# Substitutions in a nanobody against a winged helix-turn-helix protein

A histidine in a loop, able both to pack against a side chain and to hydrogen bond, marked the site on this target, a winged helix-turn-helix domain-containing protein from Burkholderiales. The binder was a 118-residue nanobody.

Target sequence: MTTPDDKRKALASILAAHPGNSCTVQCVRIRAALSQFSLTTFEAMRQLDVYDPRARVLQLRNAGESITTTWTRIATESGDLHRVGVYVLATGAPR

Starting nanobody: EVQLVESGGGVVQPGGSLRLSCAASGFTFSKYWMYWYRQAAGIERELIATISDMGIGLYVDSVKGRFTISRDNSENTMYLQMNSLRAEDTGLYYCARADPSRLAYLYWGQGTLVTVSS

Computed backbone of the complex, before any changes:
Amino acid sequence: MTTPDDKRKALASILAAHPGNSCTVQCVRIRAALSQFSLTTFEAMRQLDVYDPRARVLQLRNAGESITTTWTRIATESGDLHRVGVYVLATGAPR
Amino acid sequence: EVQLVESGGGVVQPGGSLRLSCAASGFTFSKYWMYWYRQAAGIERELIATISDMGIGLYVDSVKGRFTISRDNSENTMYLQMNSLRAEDTGLYYCARADPSRLAYLYWGQGTLVTVSS
């Protein structure tokens, strides 16, 4: 598991390497991130500039990716715990 | 070493067709997503299509319906069939593969030039 700072830097690098707003490029950014770590919906939106992570993950699943959604709790700014979807790529070899 | 070699570029009139090829070596081709990018003069490279390891293509809107990405894993080759070509399709076309161990790094081919001119 990388540190939160390392992950944030890695996500910024992915965004810089795959710029643009198309649904296809958003899928590429998500896949690049998932090849290295799990990804929350918030990280996809805020750090990968993905407007609808659920729709993009559906596209990736339809393209053949084995992506599972797990759930975790994250404290909101109000201090409440919120369930957040976490995407995990189920793969053995580099893809 | 990873090598990607594009071919099939040329000069074509608007409305014409070209088929680009990307011959891959140095890795297990069938396990990787492959990408086509293009670069017009003075503009950053843009992703135009990708093909999954399962052979399913995804396209940007500007090429959807006109371009078809495909792969032949027995020949370690990816293709881009480009139909109904327009002047704005002019540029260098690159195939690419991501490096999953080096985040955001892409292996690139040398590019093949497509010129659409009347």

Nothing was measured at the bench: every structure and every outcome was computed. Numbering runs sequentially along each chain and follows no antibody scheme.

In the starting model, that histidine, target His18, met nanobody framework residues Tyr37 and Leu106. Trp33 of CDR1 lay against target Arg31, Leu60, Ala63 and Glu65, while Ser52 and Ile56 of CDR2 gathered around target Ala63. Leu103 of CDR3 rested on target Ala10, Ile14, Gln36 and Phe37, and framework Leu47 covered target Thr24, Val25 and Val28. Each candidate was made from the current lead, meaning the best design up to that point.

1. The substitution p.Leu106Thr replaced the framework leucine that lay against target His18. The predicted complex was far less stable, and the starting design remained the lead. No reliable pose emerged. Threonine is shorter and more polar, so it probably could not cover the histidine ring as leucine had.

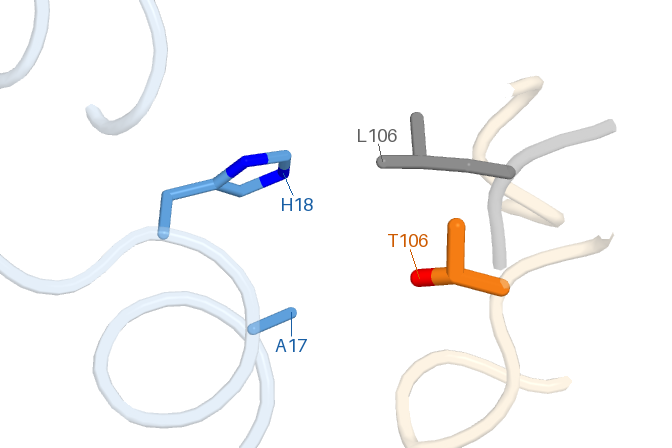
The p.Leu106Thr site, with the old side chain in gray, the new one in orange, and target Ala17 and His18 in blue. Each close-up shows one of several predicted models, with close polar atoms joined by dashes; the discussion ignores those that don't recur across predictions.

2. In CDR2, p.Met54Ala trimmed a methionine that only grazed target Ala63 and Gly64. Predicted binding was enhanced, and this candidate became the current lead. Alanine still brushed Ala63, while nanobody Tyr32 lost its packing against target Arg95. No new contact explained the gain, but a long, flexible side chain may have been a burden where it buried so little.

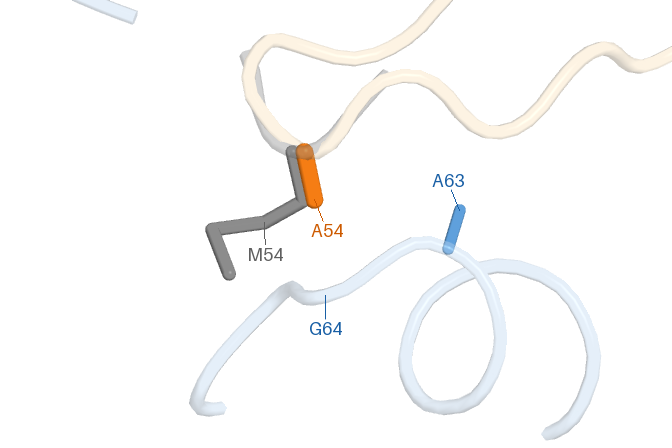
The p.Met54Ala site beside target Ala63 and Gly64.

3. The combination p.Leu58Gly + p.Pro100Tyr + p.Leu103Asn altered CDR2 and CDR3. Leu58 had skimmed target Thr24 and Cys27. Pro100 had rested on target Pro94 and made a backbone hydrogen bond to Gln36, and Leu103 had contacted target Ala10, Ile14, Ala32, Gln36 and Phe37. As modelled, the set appeared to impair binding severely, and it was dropped. The nanobody could not be placed with confidence. Lost nonpolar surface or altered loop shape could have been responsible.

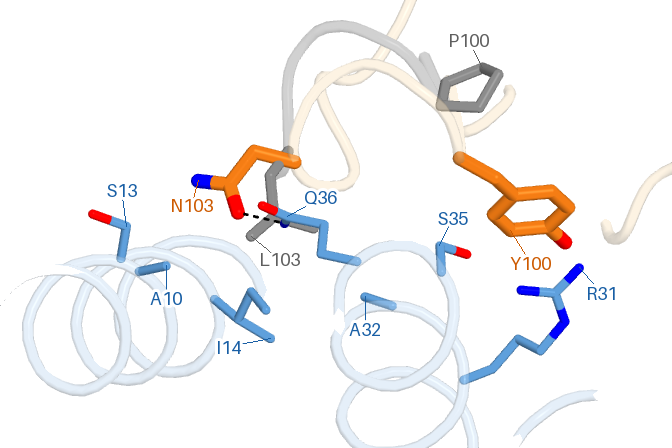
The p.Pro100Tyr + p.Leu103Asn sites, with target residues including Ala10, Ile14 and Gln36.

4. The candidate p.Trp33Phe + p.Tyr35Trp + p.Ser52Ile changed CDR1 and CDR2. Trp33 had lain against target Arg31, Leu60, Ala63 and Glu65, hydrogen bonding to the glutamate. Tyr35 had covered target Val28, and Ser52 had hydrogen bonded to the backbone of target Ala63. If tested, it would be expected to fall far behind the current lead, which was kept. Its pose was uncertain. Neither phenylalanine nor isoleucine can make those side-chain hydrogen bonds, a plausible cost, though no substitution was isolated.

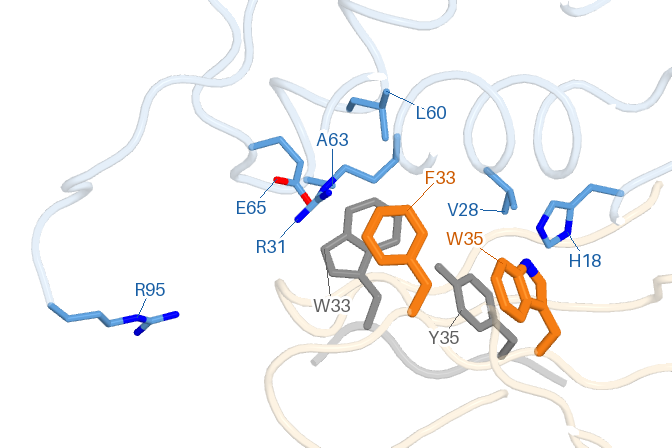
The p.Trp33Phe + p.Tyr35Trp sites, with target residues including Val28, Arg31, Leu60 and Glu65.

5. With p.Tyr32Lys + p.Leu103Phe, a CDR1 tyrosine resting on target Pro94 became charged, and the CDR3 leucine on the patch around target Ile14 became aromatic. The computed complex was much less stable, so neither was retained. There was no dependable pose to inspect. Lysine may have been a poor partner for the proline ring, or phenylalanine too bulky for the patch.

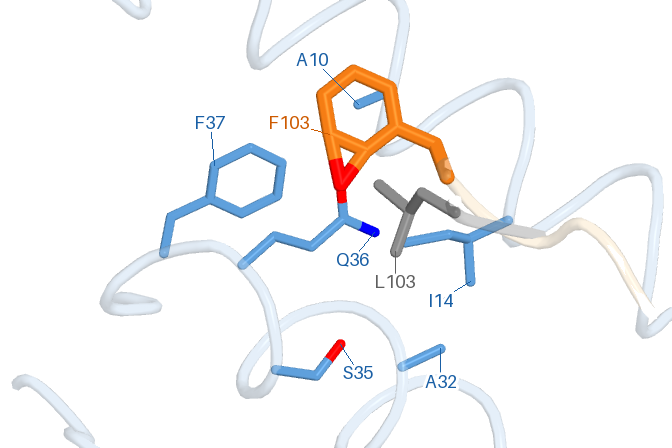
The p.Leu103Phe site, with target residues including Ala10, Ile14, Gln36 and Phe37.

6. The pair p.Lys31Ser + p.Ile56Val shortened a CDR1 lysine that just reached target Pro94 and a CDR2 isoleucine that sat on target Ala63. Predicted binding was essentially unaltered, and the current lead stood. Valine kept the Ala63 contact, Ser31 brushed target Pro94 and Arg95, and nanobody Tyr32 stopped packing against Pro94. A smaller branched side chain apparently sufficed at position 56.

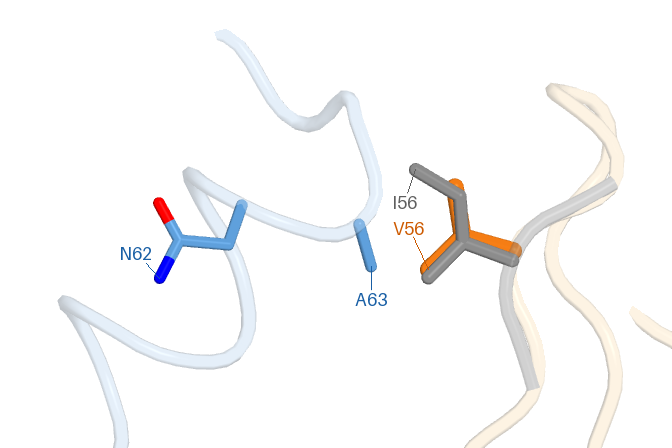
The p.Ile56Val site beside target Asn62 and Ala63.

7. Within CDR1, p.Lys31Tyr + p.Trp33Lys replaced the lysine near target Pro94 and the tryptophan spanning target Arg31, Leu60, Ala63 and Glu65. In the model this appeared to weaken binding greatly, and it was set aside. No convincing arrangement was found. Lysine might in principle pair with Glu65, but it lacks the broad indole face and would bring positive charge near Arg31. A cost from the new tyrosine could not be excluded.

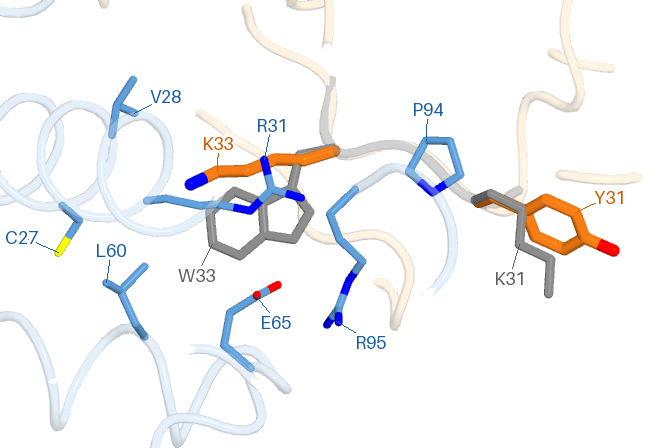
The p.Lys31Tyr + p.Trp33Lys variant laid onto the earlier design's pose, near target Arg31, Leu60, Glu65 and Pro94.

8. In CDR2, p.Asp53Ser + p.Leu58Val removed a negative charge close to target Glu65 and shortened the leucine that skimmed target Thr24 and Cys27. The prediction put this candidate far behind the current lead, and it went no further. Its position on the target was unresolved. The earlier contacts did not explain so large a loss, since relieving charge repulsion would ordinarily help and the leucine had made only light contact.

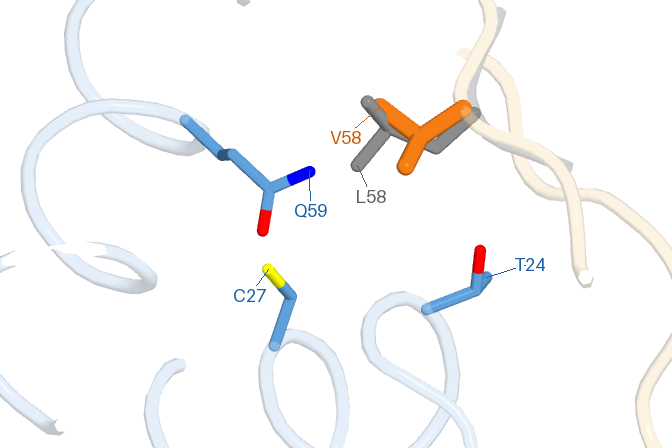
The p.Leu58Val site beside target Thr24, Cys27 and Gln59.

9. On its own, p.Tyr32Trp enlarged the CDR1 ring that rested on target Pro94. The modelled complex was far less stable, and tyrosine stayed. No trustworthy contacts could be read. The larger ring may not have fitted, either against the target or within its own loop, but the modest Pro94 contact hardly accounted for the size of the effect.

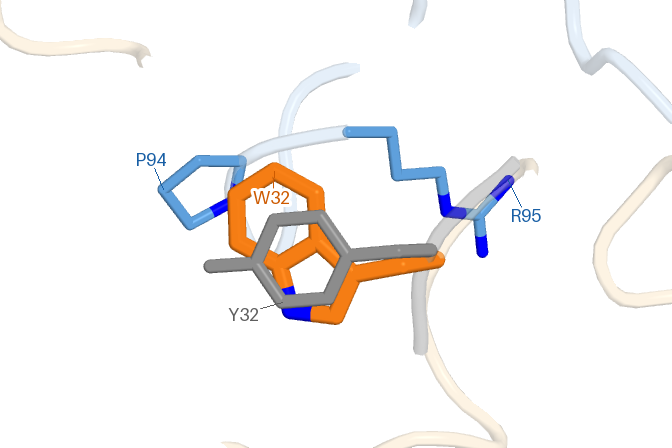
The p.Tyr32Trp site beside target Pro94 and Arg95.

10. Taken singly, p.Leu103Asn put an amide where the CDR3 leucine had contacted target Ala10, Ile14, Ala32, Gln36 and Phe37. Computed binding was reduced, and leucine was kept. Asparagine packed only against Ala10 and hydrogen bonded to Gln36, which apparently did not repay the lost nonpolar contact. The loss was milder than in candidate 3, suggesting that the changes at position 58, position 100 or both had added to the damage there.

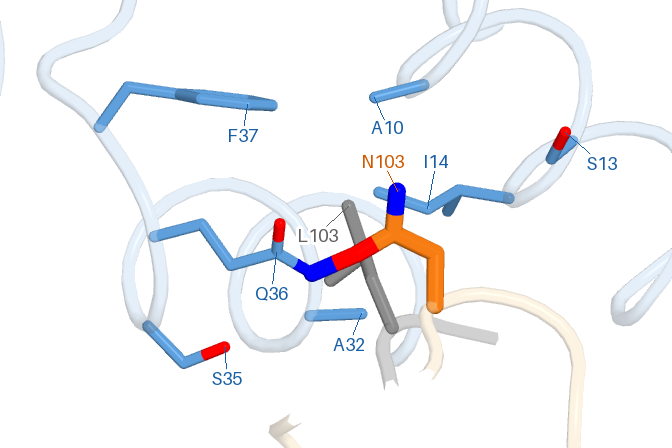
The p.Leu103Asn site, with target residues including Ala10, Ile14, Gln36 and Phe37.

11. The pair p.Trp33Asp + p.Ser52Glu put acids in place of the tryptophan bonded to target Glu65 and the serine bonded to the backbone of target Ala63. When modelled, it appeared to impair binding heavily, and the current lead was unchanged. The partners had no well-defined arrangement. Added negative charge near Glu65 probably compounded the loss of aromatic packing.

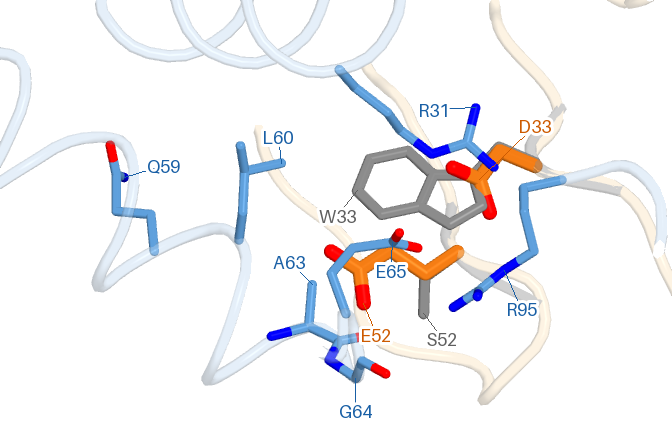
The p.Trp33Asp + p.Ser52Glu variant laid onto the earlier design's pose, near target Arg31, Leu60, Ala63 and Glu65.

12. With p.Asp53Thr + p.Ala104Gly, the CDR2 aspartate near target Glu65 became neutral, and a CDR3 alanine lost the methyl group it had held against target Ser13. In a test, this candidate would be expected to come out ahead, and it became the current lead. Thr53 lightly touched Glu65, Gly104 grazed target Ser13, Ile14 and Ala17, and nanobody Tyr32 lost its packing against target Pro94. Reduced repulsion or a freer CDR3 backbone could have helped, although candidate 8 showed that removing the charge did not guarantee a gain.

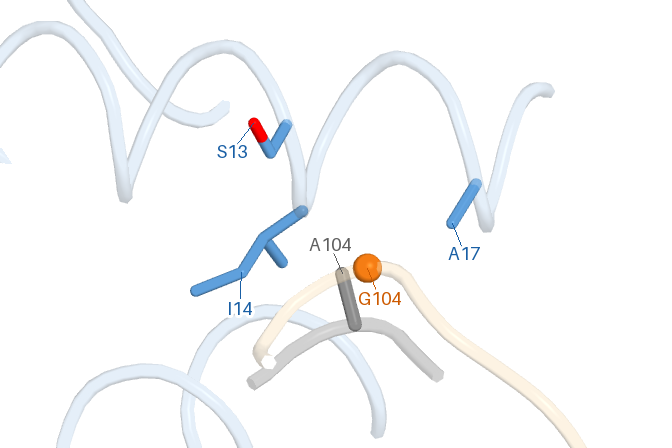
The p.Ala104Gly site beside target Ser13, Ile14 and Ala17.

13. The combination p.Trp33Asp + p.Thr53Arg + p.Leu58Tyr replaced the tryptophan spanning target Arg31, Leu60, Ala63 and Glu65, the threonine beside Glu65, and a leucine now seated on target Thr24 and Cys27. The predicted complex was much less stable, and the set was discarded. It gave no credible pose. Losing the indole was a likely contributor, as in every candidate that changed Trp33, but that position was never changed alone.

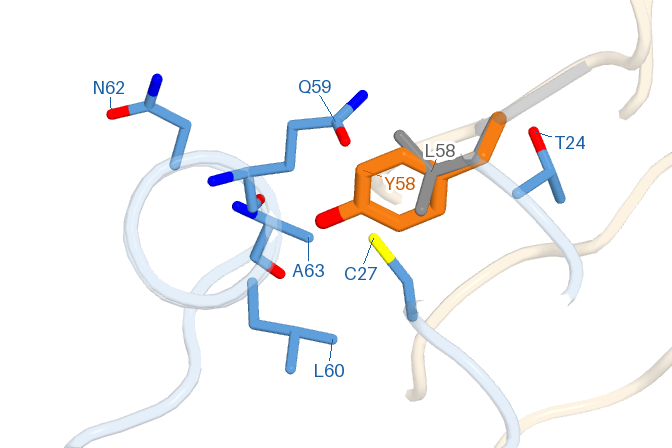
The p.Leu58Tyr site, with the variant laid onto the earlier design's pose near target Thr24, Cys27 and Gln59.

14. Back in CDR2, p.Ala54Tyr placed a large ring where alanine had only skimmed target Ala63 and Gly64. Binding was predicted to be reduced, so alanine remained. Tyrosine packed against target Gly64 and Pro94, and nanobody Leu103 regained contact with target Ala10. The added contacts did not explain the decline, but taken with the methionine result, it suggested that this position suited a small side chain.

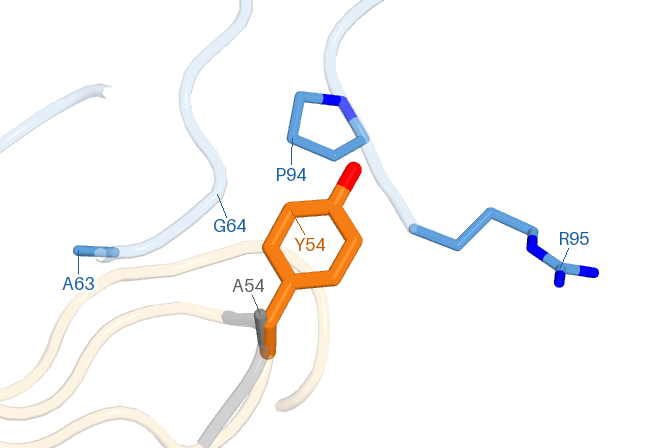
The p.Ala54Tyr site beside target Ala63, Gly64, Pro94 and Arg95.

15. The candidate p.Tyr35Arg + p.Ser52Ile + p.Gly104Ser involved all three CDRs. Tyr35 had covered target Val28, Ser52 had bonded to the backbone of target Ala63, and Gly104 had grazed target Ser13, Ile14 and Ala17. The modelled changes appeared to impair binding sharply, and none was carried forward. The binding geometry was left undetermined. A charge against valine and the loss of the serine hydroxyl were both plausible causes.

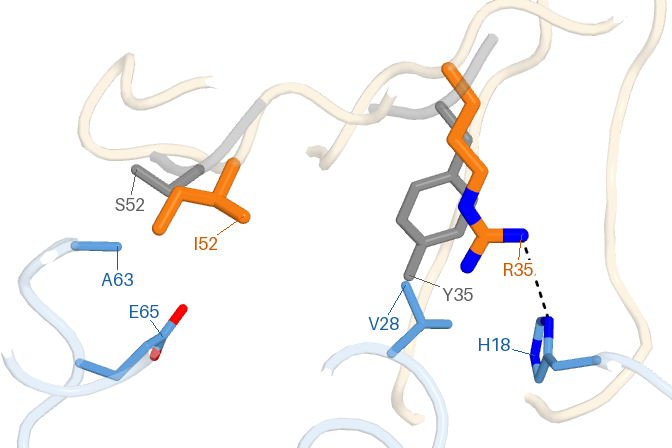
The p.Tyr35Arg + p.Ser52Ile sites with target His18, Val28, Ala63 and Glu65.

16. The set p.Ala54Glu + p.Pro100Asn + p.Leu103Gln made each position more polar. Ala54 had brushed target Ala63 and Gly64, the Pro100 backbone had hydrogen bonded to target Gln36, and Leu103 had lain on target Ile14, Gln36 and Phe37. If tested, it would be expected to trail the current lead, which was retained. Glu54 kept the same light contacts, Asn100 merely grazed target Ser35, Gln36 and Pro94, and Gln103 packed only against target Ala10. The resemblance to candidate 10 pointed to lost nonpolar packing as part of the cause.

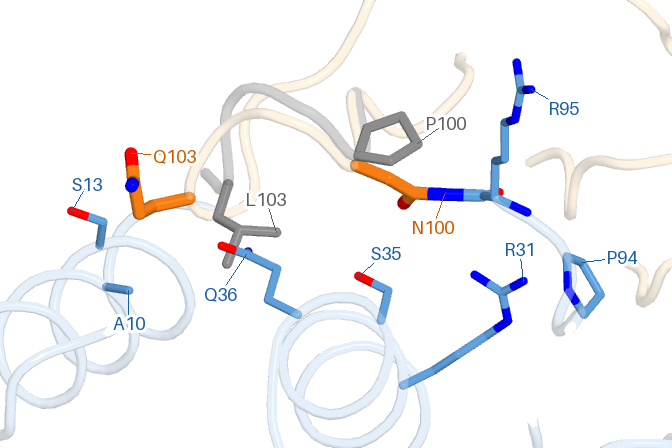
The p.Pro100Asn + p.Leu103Gln sites, with target residues including Ala10, Ser35, Gln36 and Pro94.

17. By itself, p.Ile56Val removed a methyl group from the CDR2 residue resting on target Ala63. The computed complex was about equally stable, and isoleucine stayed. Valine held the same contact. Nanobody Lys31 gained a backbone-to-backbone hydrogen bond with target Arg95, and nanobody Thr53 settled against target Pro94, without evident net benefit. As in candidate 6, the extra methyl seemed dispensable.

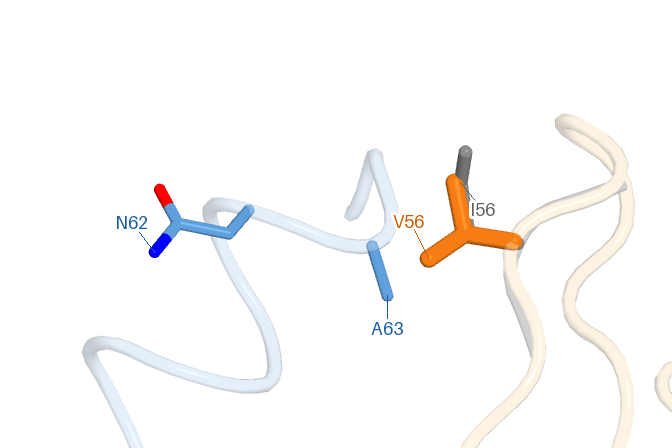
The p.Ile56Val site with target Asn62 and Ala63.

18. The combination p.Lys31Ser + p.Leu103Pro + p.Tyr105Gly replaced the CDR3 leucine lying on target Ile14, Gln36 and Phe37, along with a CDR1 lysine and a CDR3 tyrosine that had no consistent target contact. The predicted complex was more stable, and this candidate became the current lead. Pro103 packed against target Ala10, Ile14 and Gln36, Ser31 brushed target Pro94, and Gly105 made no lasting contact. The backbone of nanobody Gly104 gained a hydrogen bond to target His18. In exchange, nanobody Leu47 and Val60 lost their packing against target Val28 and Ser22, respectively, and nanobody Pro100 lost its bond to Gln36. Proline and glycine may have reshaped CDR3 while keeping position 103 nonpolar, but no single substitution could be credited.

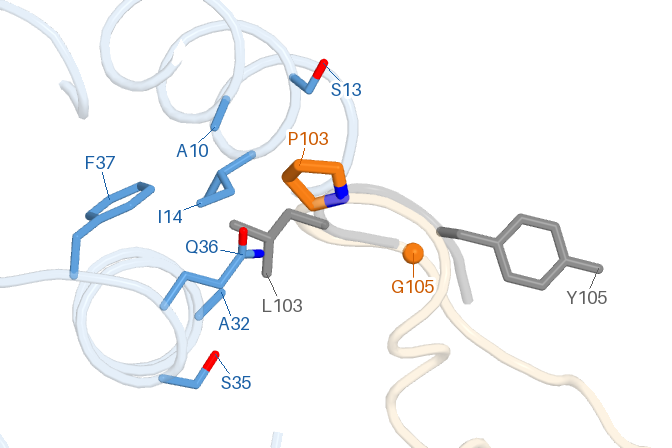
The p.Leu103Pro + p.Tyr105Gly sites, with target residues including Ala10, Ile14 and Gln36.

Candidate 18 was the best design overall, with a confidently modelled interface and predicted binding far better than that of the start. It carried p.Lys31Ser + p.Asp53Thr + p.Met54Ala + p.Leu103Pro + p.Ala104Gly + p.Tyr105Gly.

Final nanobody: EVQLVESGGGVVQPGGSLRLSCAASGFTFSSYWMYWYRQAAGIERELIATISTAGIGLYVDSVKGRFTISRDNSENTMYLQMNSLRAEDTGLYYCARADPSRPGGLYWGQGTLVTVSS

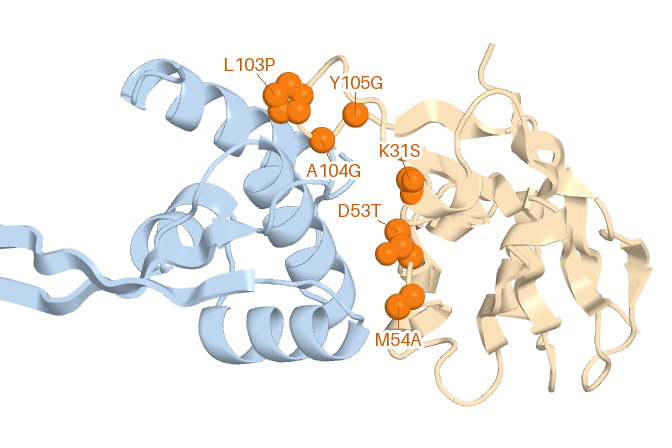
The whole final complex, with the target in pale blue, the nanobody in pale orange, and side chains that differ from the start as orange spheres.

For this target, the predictions favored a binder with Trp33 spread across target Arg31, Leu60, Ala63 and Glu65, Tyr35 over target Val28, and a small hydrogen-bonding Ser52 at the backbone of target Ala63, although these positions were only varied in combinations. At target His18 they favored leucine at position 106, accompanied by hydrogen bonds from nanobody Tyr37 and the Gly104 backbone. Nanobody Leu47, Leu58 and the Tyr59 backbone held the surface around target Thr24. The patch around target Ile14 suited a compact nonpolar residue at position 103, either leucine or, with glycines following it, proline. In CDR2, the preferred designs had neutral threonine at 53 and small alanine at 54, while isoleucine and valine served equally at 56.

The predictions argued against threonine at binder position 106, tryptophan at 32, bulk at 54 and polar amides at 103. With less certainty about the individual cause, they also disfavored every combination that replaced Trp33, Tyr35, Ser52, Leu58 or Pro100 of the nanobody.